# Designing a minibinder for a bacterial DUF59 domain-containing protein

Target sequence: MNERKIEMAGEHADEGPPRAEDPEAPGTSDFASADSQEDEERDSGLSPAMQIRDRIIGVLKTIYDPEIPVDIYELGLIYGVEVTDDGEAHITMTLTTPMCPVAETLPPEVEDKVRNVLGVTDVSLDLVWDPPWSVDMLSDAARLELNLM

Starting binder: QSPLERYIREYNNLVAFYNIVFRYLERRIRAFAAAGDRAGLARARRKYRRALRRFRLYARALYESYLRAAQ

Here is the predicted structure of the unmutated complex.
Amino acid sequence: MNERKIEMAGEHADEGPPRAEDPEAPGTSDFASADSQEDEERDSGLSPAMQIRDRIIGVLKTIYDPEIPVDIYELGLIYGVEVTDDGEAHITMTLTTPMCPVAETLPPEVEDKVRNVLGVTDVSLDLVWDPPWSVDMLSDAARLELNLM
Amino acid sequence: QSPLERYIREYNNLVAFYNIVFRYLERRIRAFAAAGDRAGLARARRKYRRALRRFRLYARALYESYLRAAQ
Repeated sequence: MNERKIEMAGEHADEGPPRAEDPEAPGTSDFASADSQEDEERDSGLSPAMQIRDRIIGVLKTIYDPEIPVDIYELGLIYGVEVTDDGEAHITMTLTTPMCPVAETLPPEVEDKVRNVLGVTDVSLDLVWDPPWSVDMLSDAARLELNLM
Repeated sequence: QSPLERYIREYNNLVAFYNIVFRYLERRIRAFAAAGDRAGLARARRKYRRALRRFRLYARALYESYLRAAQ
């Protein structure tokens, strides 16, 4: 049962559904029976920069294309996310075409949302046109959602 | 690279993207029609017409940009 029923009024459909995989992977085999196998739990051994980077990517996956129900990360618009241990984030991104209607609104939205990520102290963003985006940059998840596979 | 080569590349990308948009919306239209969902059908048709207008607008803008660069 889910709140989706509340939104079956249509126009709001197609927000990316929650992916229920993480935190409840209650793998009892997380003991892996293999002693001292805290590797999965010790993913927190990621540097602060990598942890912040993962949070940034999570936020980017909440920002959607205005015409199709694909987030900008799965759409392949994000060319780079670089983060320092001090929380300085640099985003490199593109758009599907230089004439894209969102060219004036999407980069500021990305910058603003990334600035609000836990651990981020400063944000810079480069909107680039080289290499140009192409349909080959769609992720497999996006292709599946769009029924292109 | 020449202005013509850049125009062709950008136009082909625009077409490729909007073909994805049209294909998605065509599937939505067929699904709403099959379900008898008149409101959904009307919304999907409006989105299709809007996408077509946007495509034509941007294709024209690309062509005009090419003409300026080629002068």

Every structure and binding outcome here comes from computation rather than experiment.

## The binder's first helix

Q: The reference, the best design so far, is initially the starting binder. Its Ala16 touches target Val135, Phe17 meets target Ile68, Thr96 and Trp133, and Arg27 hydrogen-bonds to target Leu146's backbone. What does A16Y+F17Y+R27E do?

A: It gives a predicted loss. No reliable pose emerges, and no single substitution can be blamed.

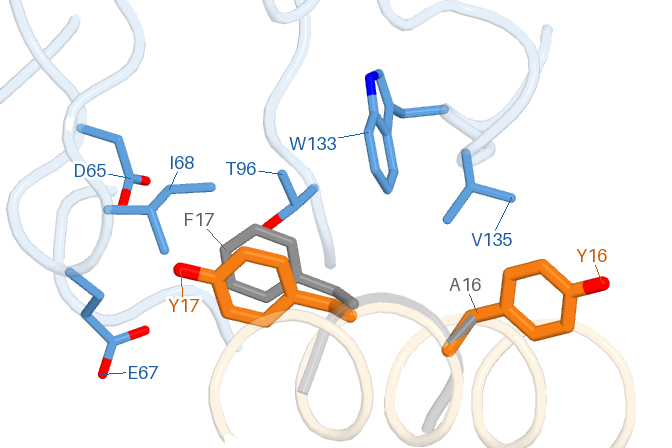
A16Y and F17Y on the reference pose near target Asp65, Trp133 and Val135, with old side chains gray, new ones orange and target residues blue. In every panel, a dashed line is a polar contact in that particular model; the text follows the consensus of the predictions, so the two can differ.

Q: Binder Arg23 only grazes target Asn147 and Leu148. How does R23E fare?

A: Predicted binding is about unchanged, so the reference stays. Glu23 makes no steady contact, while a shifted pose brings binder Arg9 against target Pro132. The light touch seems dispensable here.

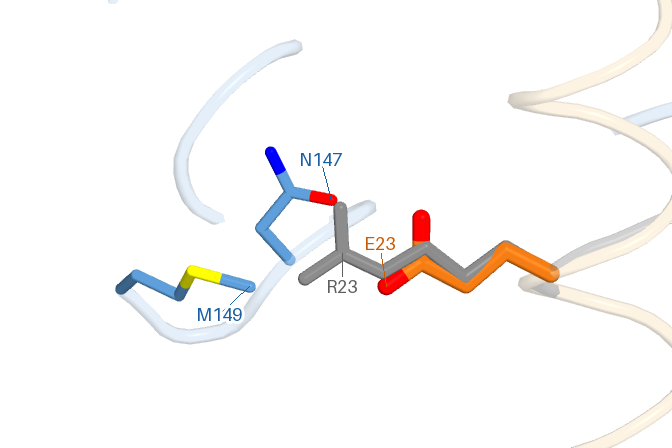
R23E near target Asn147 and Met149, with the reference overlaid on the new pose.

## Both helices and the target's loops

Q: Ala51, in the binder's second helix, brushes target Glu67. What happens with A51N?

A: This candidate is a poorer predicted binder, with no dependable pose. A larger side chain may crowd Glu67, which pairs with binder Tyr18 and Arg54.

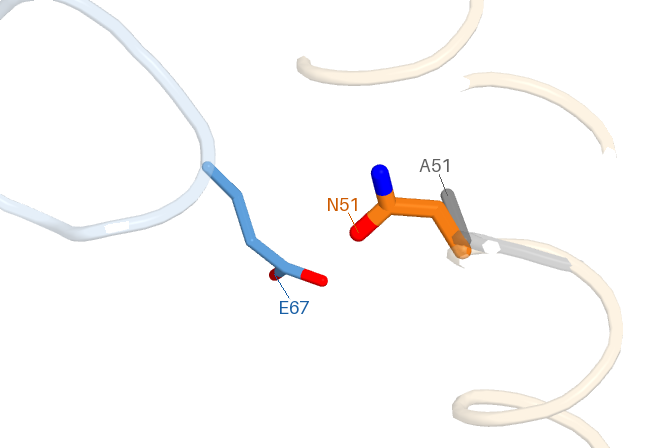
A51N on the reference pose beside target Glu67.

Q: Binder Asn13 hydrogen-bonds to target Trp133's backbone and touches Ser134, Ile20 meets target Val135 and Leu148, and Arg43 has no steady partner. What about N13S+I20L+R43K?

A: The prediction is a tie, and the reference stands. In a shifted pose, Ser13 keeps the hydrogen bond, Leu20 meets target Ile68, Leu138, Leu146 and Leu148, and Lys43 stays unengaged. This greasy patch apparently accommodates either isomer.

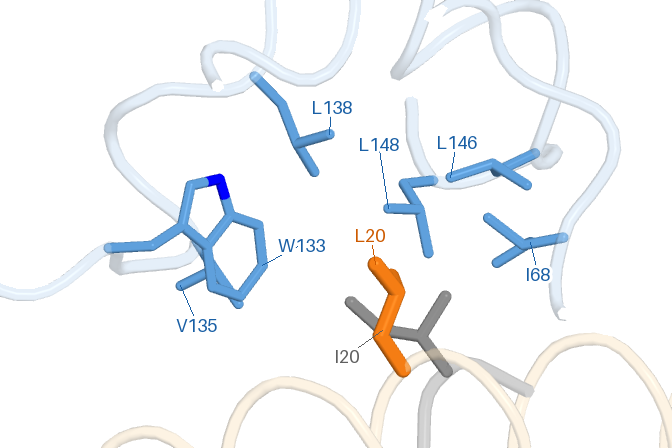
I20L among target Ile68, Val135, Leu138, Leu146 and Leu148.

Q: Binder Tyr58 rests on target Met99 and Pro101. How does Y58F compare?

A: Predicted binding holds level, and Tyr58 is kept. The pose adjusts, placing Phe58 against target Thr97, Met99 and Cys100. The ring probably matters more than its hydroxyl.

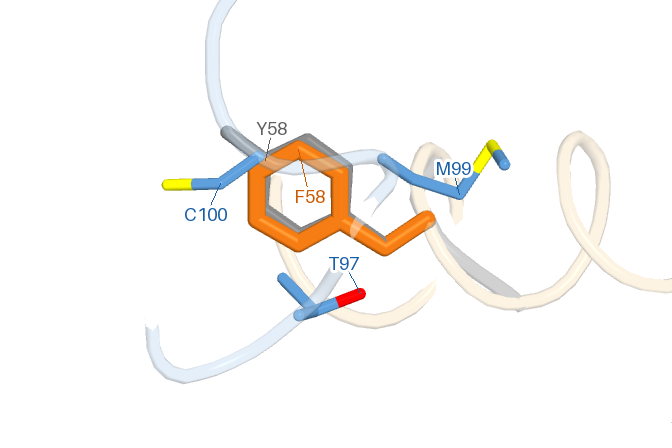
Y58F near target Thr97, Met99 and Cys100, with the reference overlaid on the new pose.

Q: Back at binder Ala51, lightly touching target Glu67, what does A51D do?

A: It is predicted to impair binding, and no trustworthy pose appears. Charge repulsion may contribute, but neutral asparagine also lost, suggesting limited room.

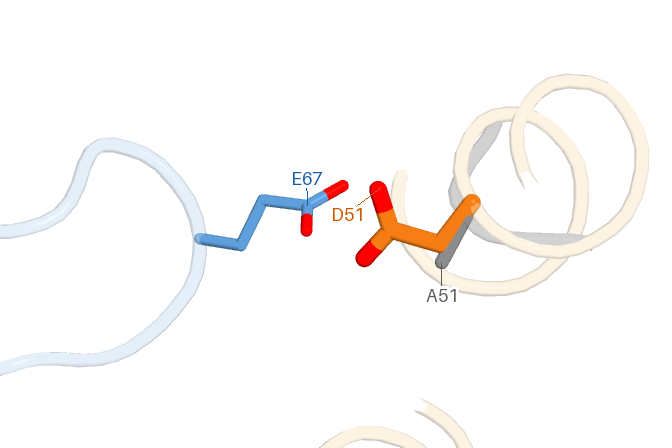
A51D on the reference pose beside target Glu67.

Q: Binder Ser65 has no steady target contact. What follows from S65R?

A: A predicted gain makes this the reference. Arg65 reaches target Met99, joining binder Tyr58, Ala61 and Leu62. Arginine's long hydrocarbon stem likely covers methionine surface that serine cannot reach.

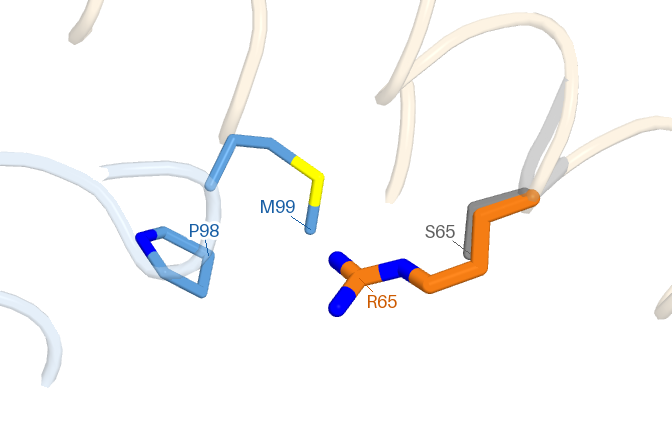
S65R near target Pro98 and Met99, with the reference overlaid on the new pose.

## The first helix, from target Asp65 to Leu146

Q: Binder Phe17 lies against target Ile68, Thr96 and Trp133. How does F17Y fare alone?

A: It is predicted to improve binding and joins Arg65 in the reference. Tyr17 still meets Thr96 and Trp133 and now hydrogen-bonds to target Asp65, plausibly through its added hydroxyl. The first candidate's loss therefore probably involved its other substitutions.

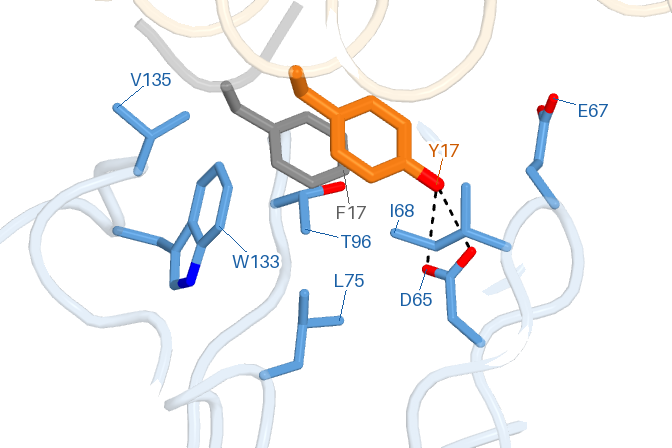
F17Y among target Asp65, Glu67, Ile68, Thr96 and Trp133.

Q: Binder Leu25 lacks a steady partner on the target. What comes of L25K?

A: Predicted binding is much the same, so Leu25 remains. Lys25 forms a salt bridge with target Glu67, but the pose moves and binder Tyr18 stops packing there. The effects may cancel.

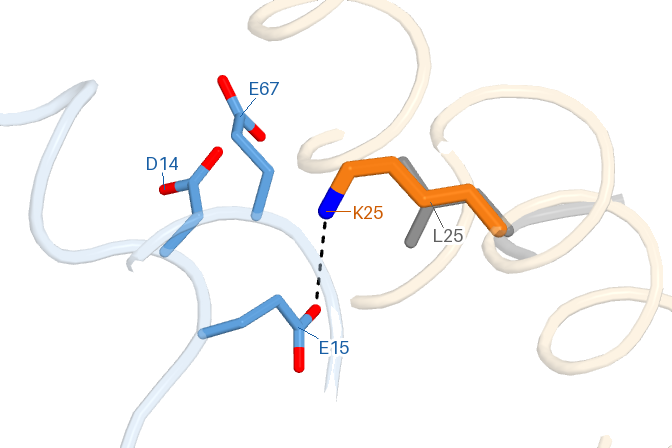
L25K near target Asp14, Glu15 and Glu67, with the reference overlaid on the new pose.

Q: Binder Arg27 hydrogen-bonds to target Leu146's backbone. What does R27M do?

A: The result is a predicted loss. Met27 finds no steady contact. Its side chain, like the earlier glutamate's, cannot donate that hydrogen bond, which may explain the drop.

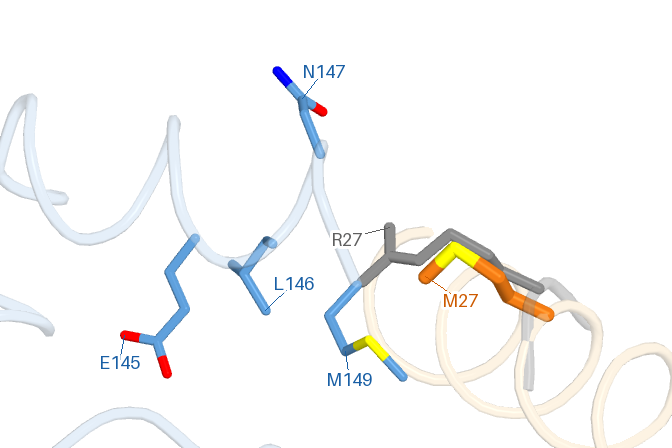
R27M near target Glu145, Leu146 and Asn147.

## Around target Trp133 and Met99

Q: Binder Glu5 has no steady contact, Tyr17 engages target Asp65, Thr96 and Trp133, and Arg65 touches target Met99. How does E5L+Y17P+R65T compare?

A: It is a far poorer predicted binder, without a credible pose. Proline removes the aromatic ring and tends to break helices, making it a suspect, though its effect is not isolated.

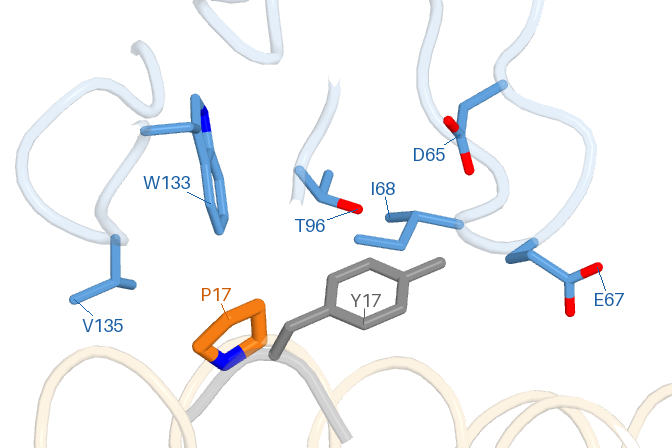
Y17P near target Asp65, Thr96 and Trp133.

Q: In the reference, binder Arg9 touches target Pro132, Arg23 now hydrogen-bonds to target Asn147's backbone and meets Leu148, and Arg65 touches target Met99. What about R9Q+R23F+R65D?

A: The combination is predicted to impair binding. As the pose shifts, Gln9 only skims Pro132, Phe23 keeps just Leu148, and Asp65 on the binder loses Met99. Removing these arginines may also weaken attraction to this acidic target.

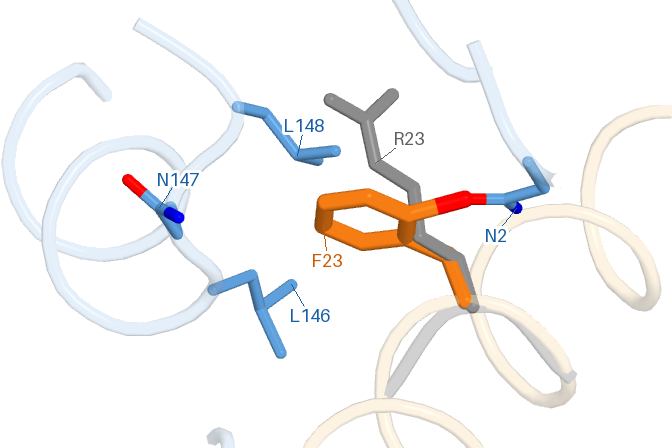
R23F near target Leu146, Asn147 and Leu148, with the reference overlaid on the new pose.

Q: Binder Arg9 meets target Pro132, Tyr17 engages target Asp65, Thr96 and Trp133, and Ala61 touches target Met99. What does R9E+Y17R+A61F bring?

A: It brings a large predicted loss. Glu9 and Phe61 keep their partners. Arg17 forms salt bridges with target Asp65 and Glu67 and hydrogen-bonds to Thr96, but leaves Trp133. In the altered pose, binder Ala16 and Ile20 lose target Val135, and Tyr24 loses target Ile68. Charge pairing seemingly cannot replace this packing, though the substitutions share responsibility.

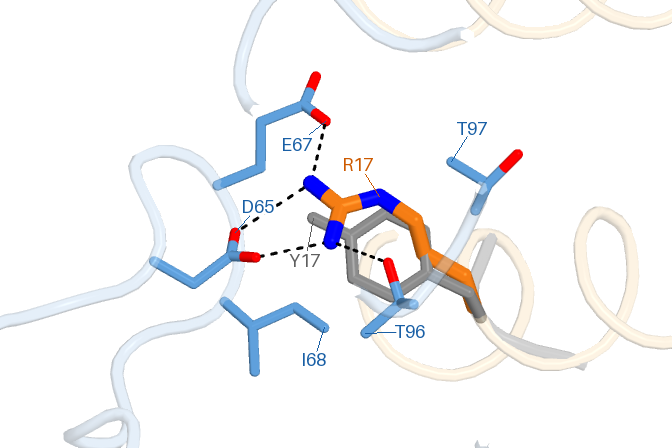
Y17R near target Asp65, Glu67 and Thr96, with the reference overlaid on the new pose.

Q: Binder Tyr17 sits against target Asp65, Thr96 and Trp133, Val21 against target Glu67 and Ile68, and Arg23 against target Asn147 and Leu148. How does Y17K+V21H+R23T fare?

A: It is predicted to impair binding severely, leaving the pose unresolved. Lysine and histidine may be too polar for this central packing, but no substitution is tested separately.

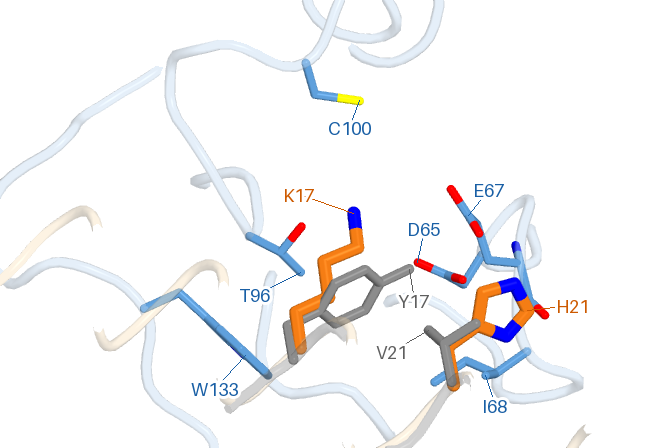
Y17K and V21H on the reference pose near target Asp65, Glu67, Ile68 and Trp133.

Q: Binder Leu62 leans on target Met99. What happens with L62V?

A: A predicted loss follows. Val62 has no steady contact, and as the pose moves, binder Tyr58 loses target Cys100 and Arg65 loses target Met99. Leucine's reach probably steadies the whole cluster.

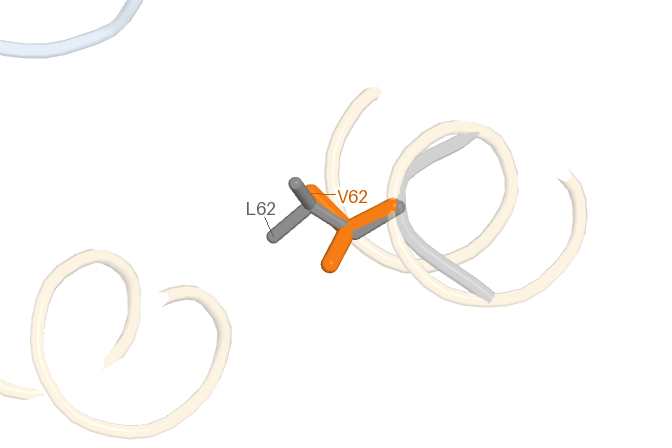
L62V, with the reference overlaid on the new pose and no target residue close enough to draw.

Q: Binder Arg9 touches target Pro132, Asn13 hydrogen-bonds to target Trp133's backbone, and Ile20 meets target Ile68, Val135, Leu146 and Leu148. What does R9Q+N13V+I20V do?

A: It is a far better predicted binder and becomes the reference. Gln9 keeps Pro132 and hydrogen-bonds to target Trp129's backbone, Val13 nestles against target Thr96 and Trp133, and Val20 only brushes its patch. The shifted pose adds target Leu146 to binder Tyr24's contacts and target Pro98 to Leu62's, while Ala16 leaves target Val135. The helices may seat better, but credit is shared, and R9Q also appeared in a losing candidate.

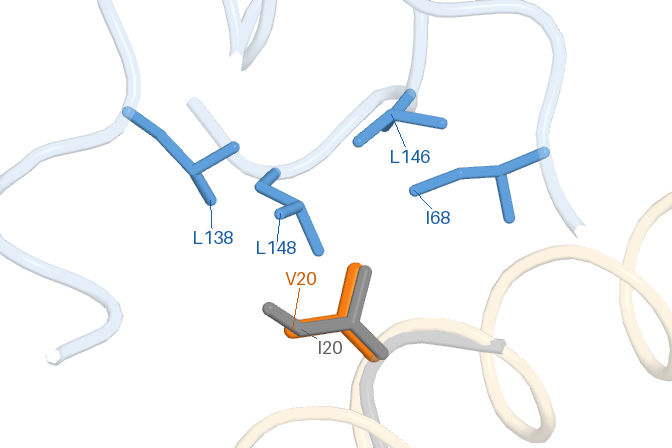
I20V near target Ile68, Leu138, Leu146 and Leu148, with the reference overlaid on the new pose.

## The whole interface

The best design carries R9Q+N13V+F17Y+I20V+S65R. It is a far better predicted binder than the start, with a confidently modelled interface.

Final binder: QSPLERYIQEYNVLVAYYNVVFRYLERRIRAFAAAGDRAGLARARRKYRRALRRFRLYARALYERYLRAAQ

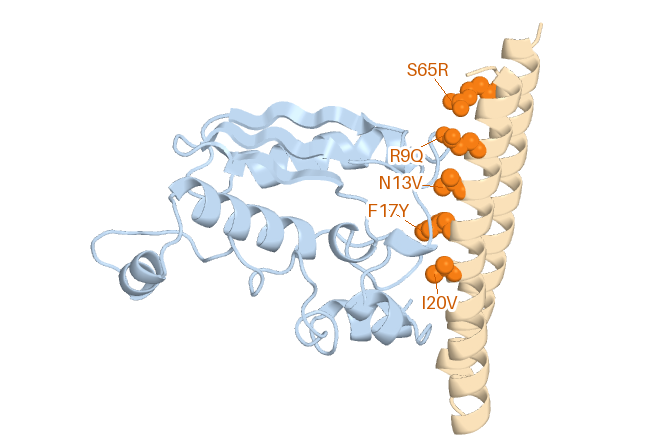
The final complex, with the target pale blue, the binder pale orange and substituted side chains as orange spheres.

On the binder's first helix, the predictions favor tyrosine at 17, combining packing on target Thr96 and Trp133 with a hydrogen bond to Asp65. They favor Gln9, Val13 and Val20 as a set. Binder Leu14 covers target Thr97, nonpolar Val21 and aromatic Tyr24 cover target Ile68, and Tyr18 joins Arg54 in holding target Glu67.

On the second helix, they favor surrounding target Met99 with an aromatic ring at 58, alanine at 61, leucine at 62 and a long arginine at 65.

They disfavor asparagine or aspartate at binder position 51, shortening Leu62, and methionine in place of Arg27, although that arginine makes no steady contact in the final model. Proline or a positive charge at 17 also looks risky, on evidence from combined substitutions only. Extra salt bridges bring no predicted gain where existing packing is lost.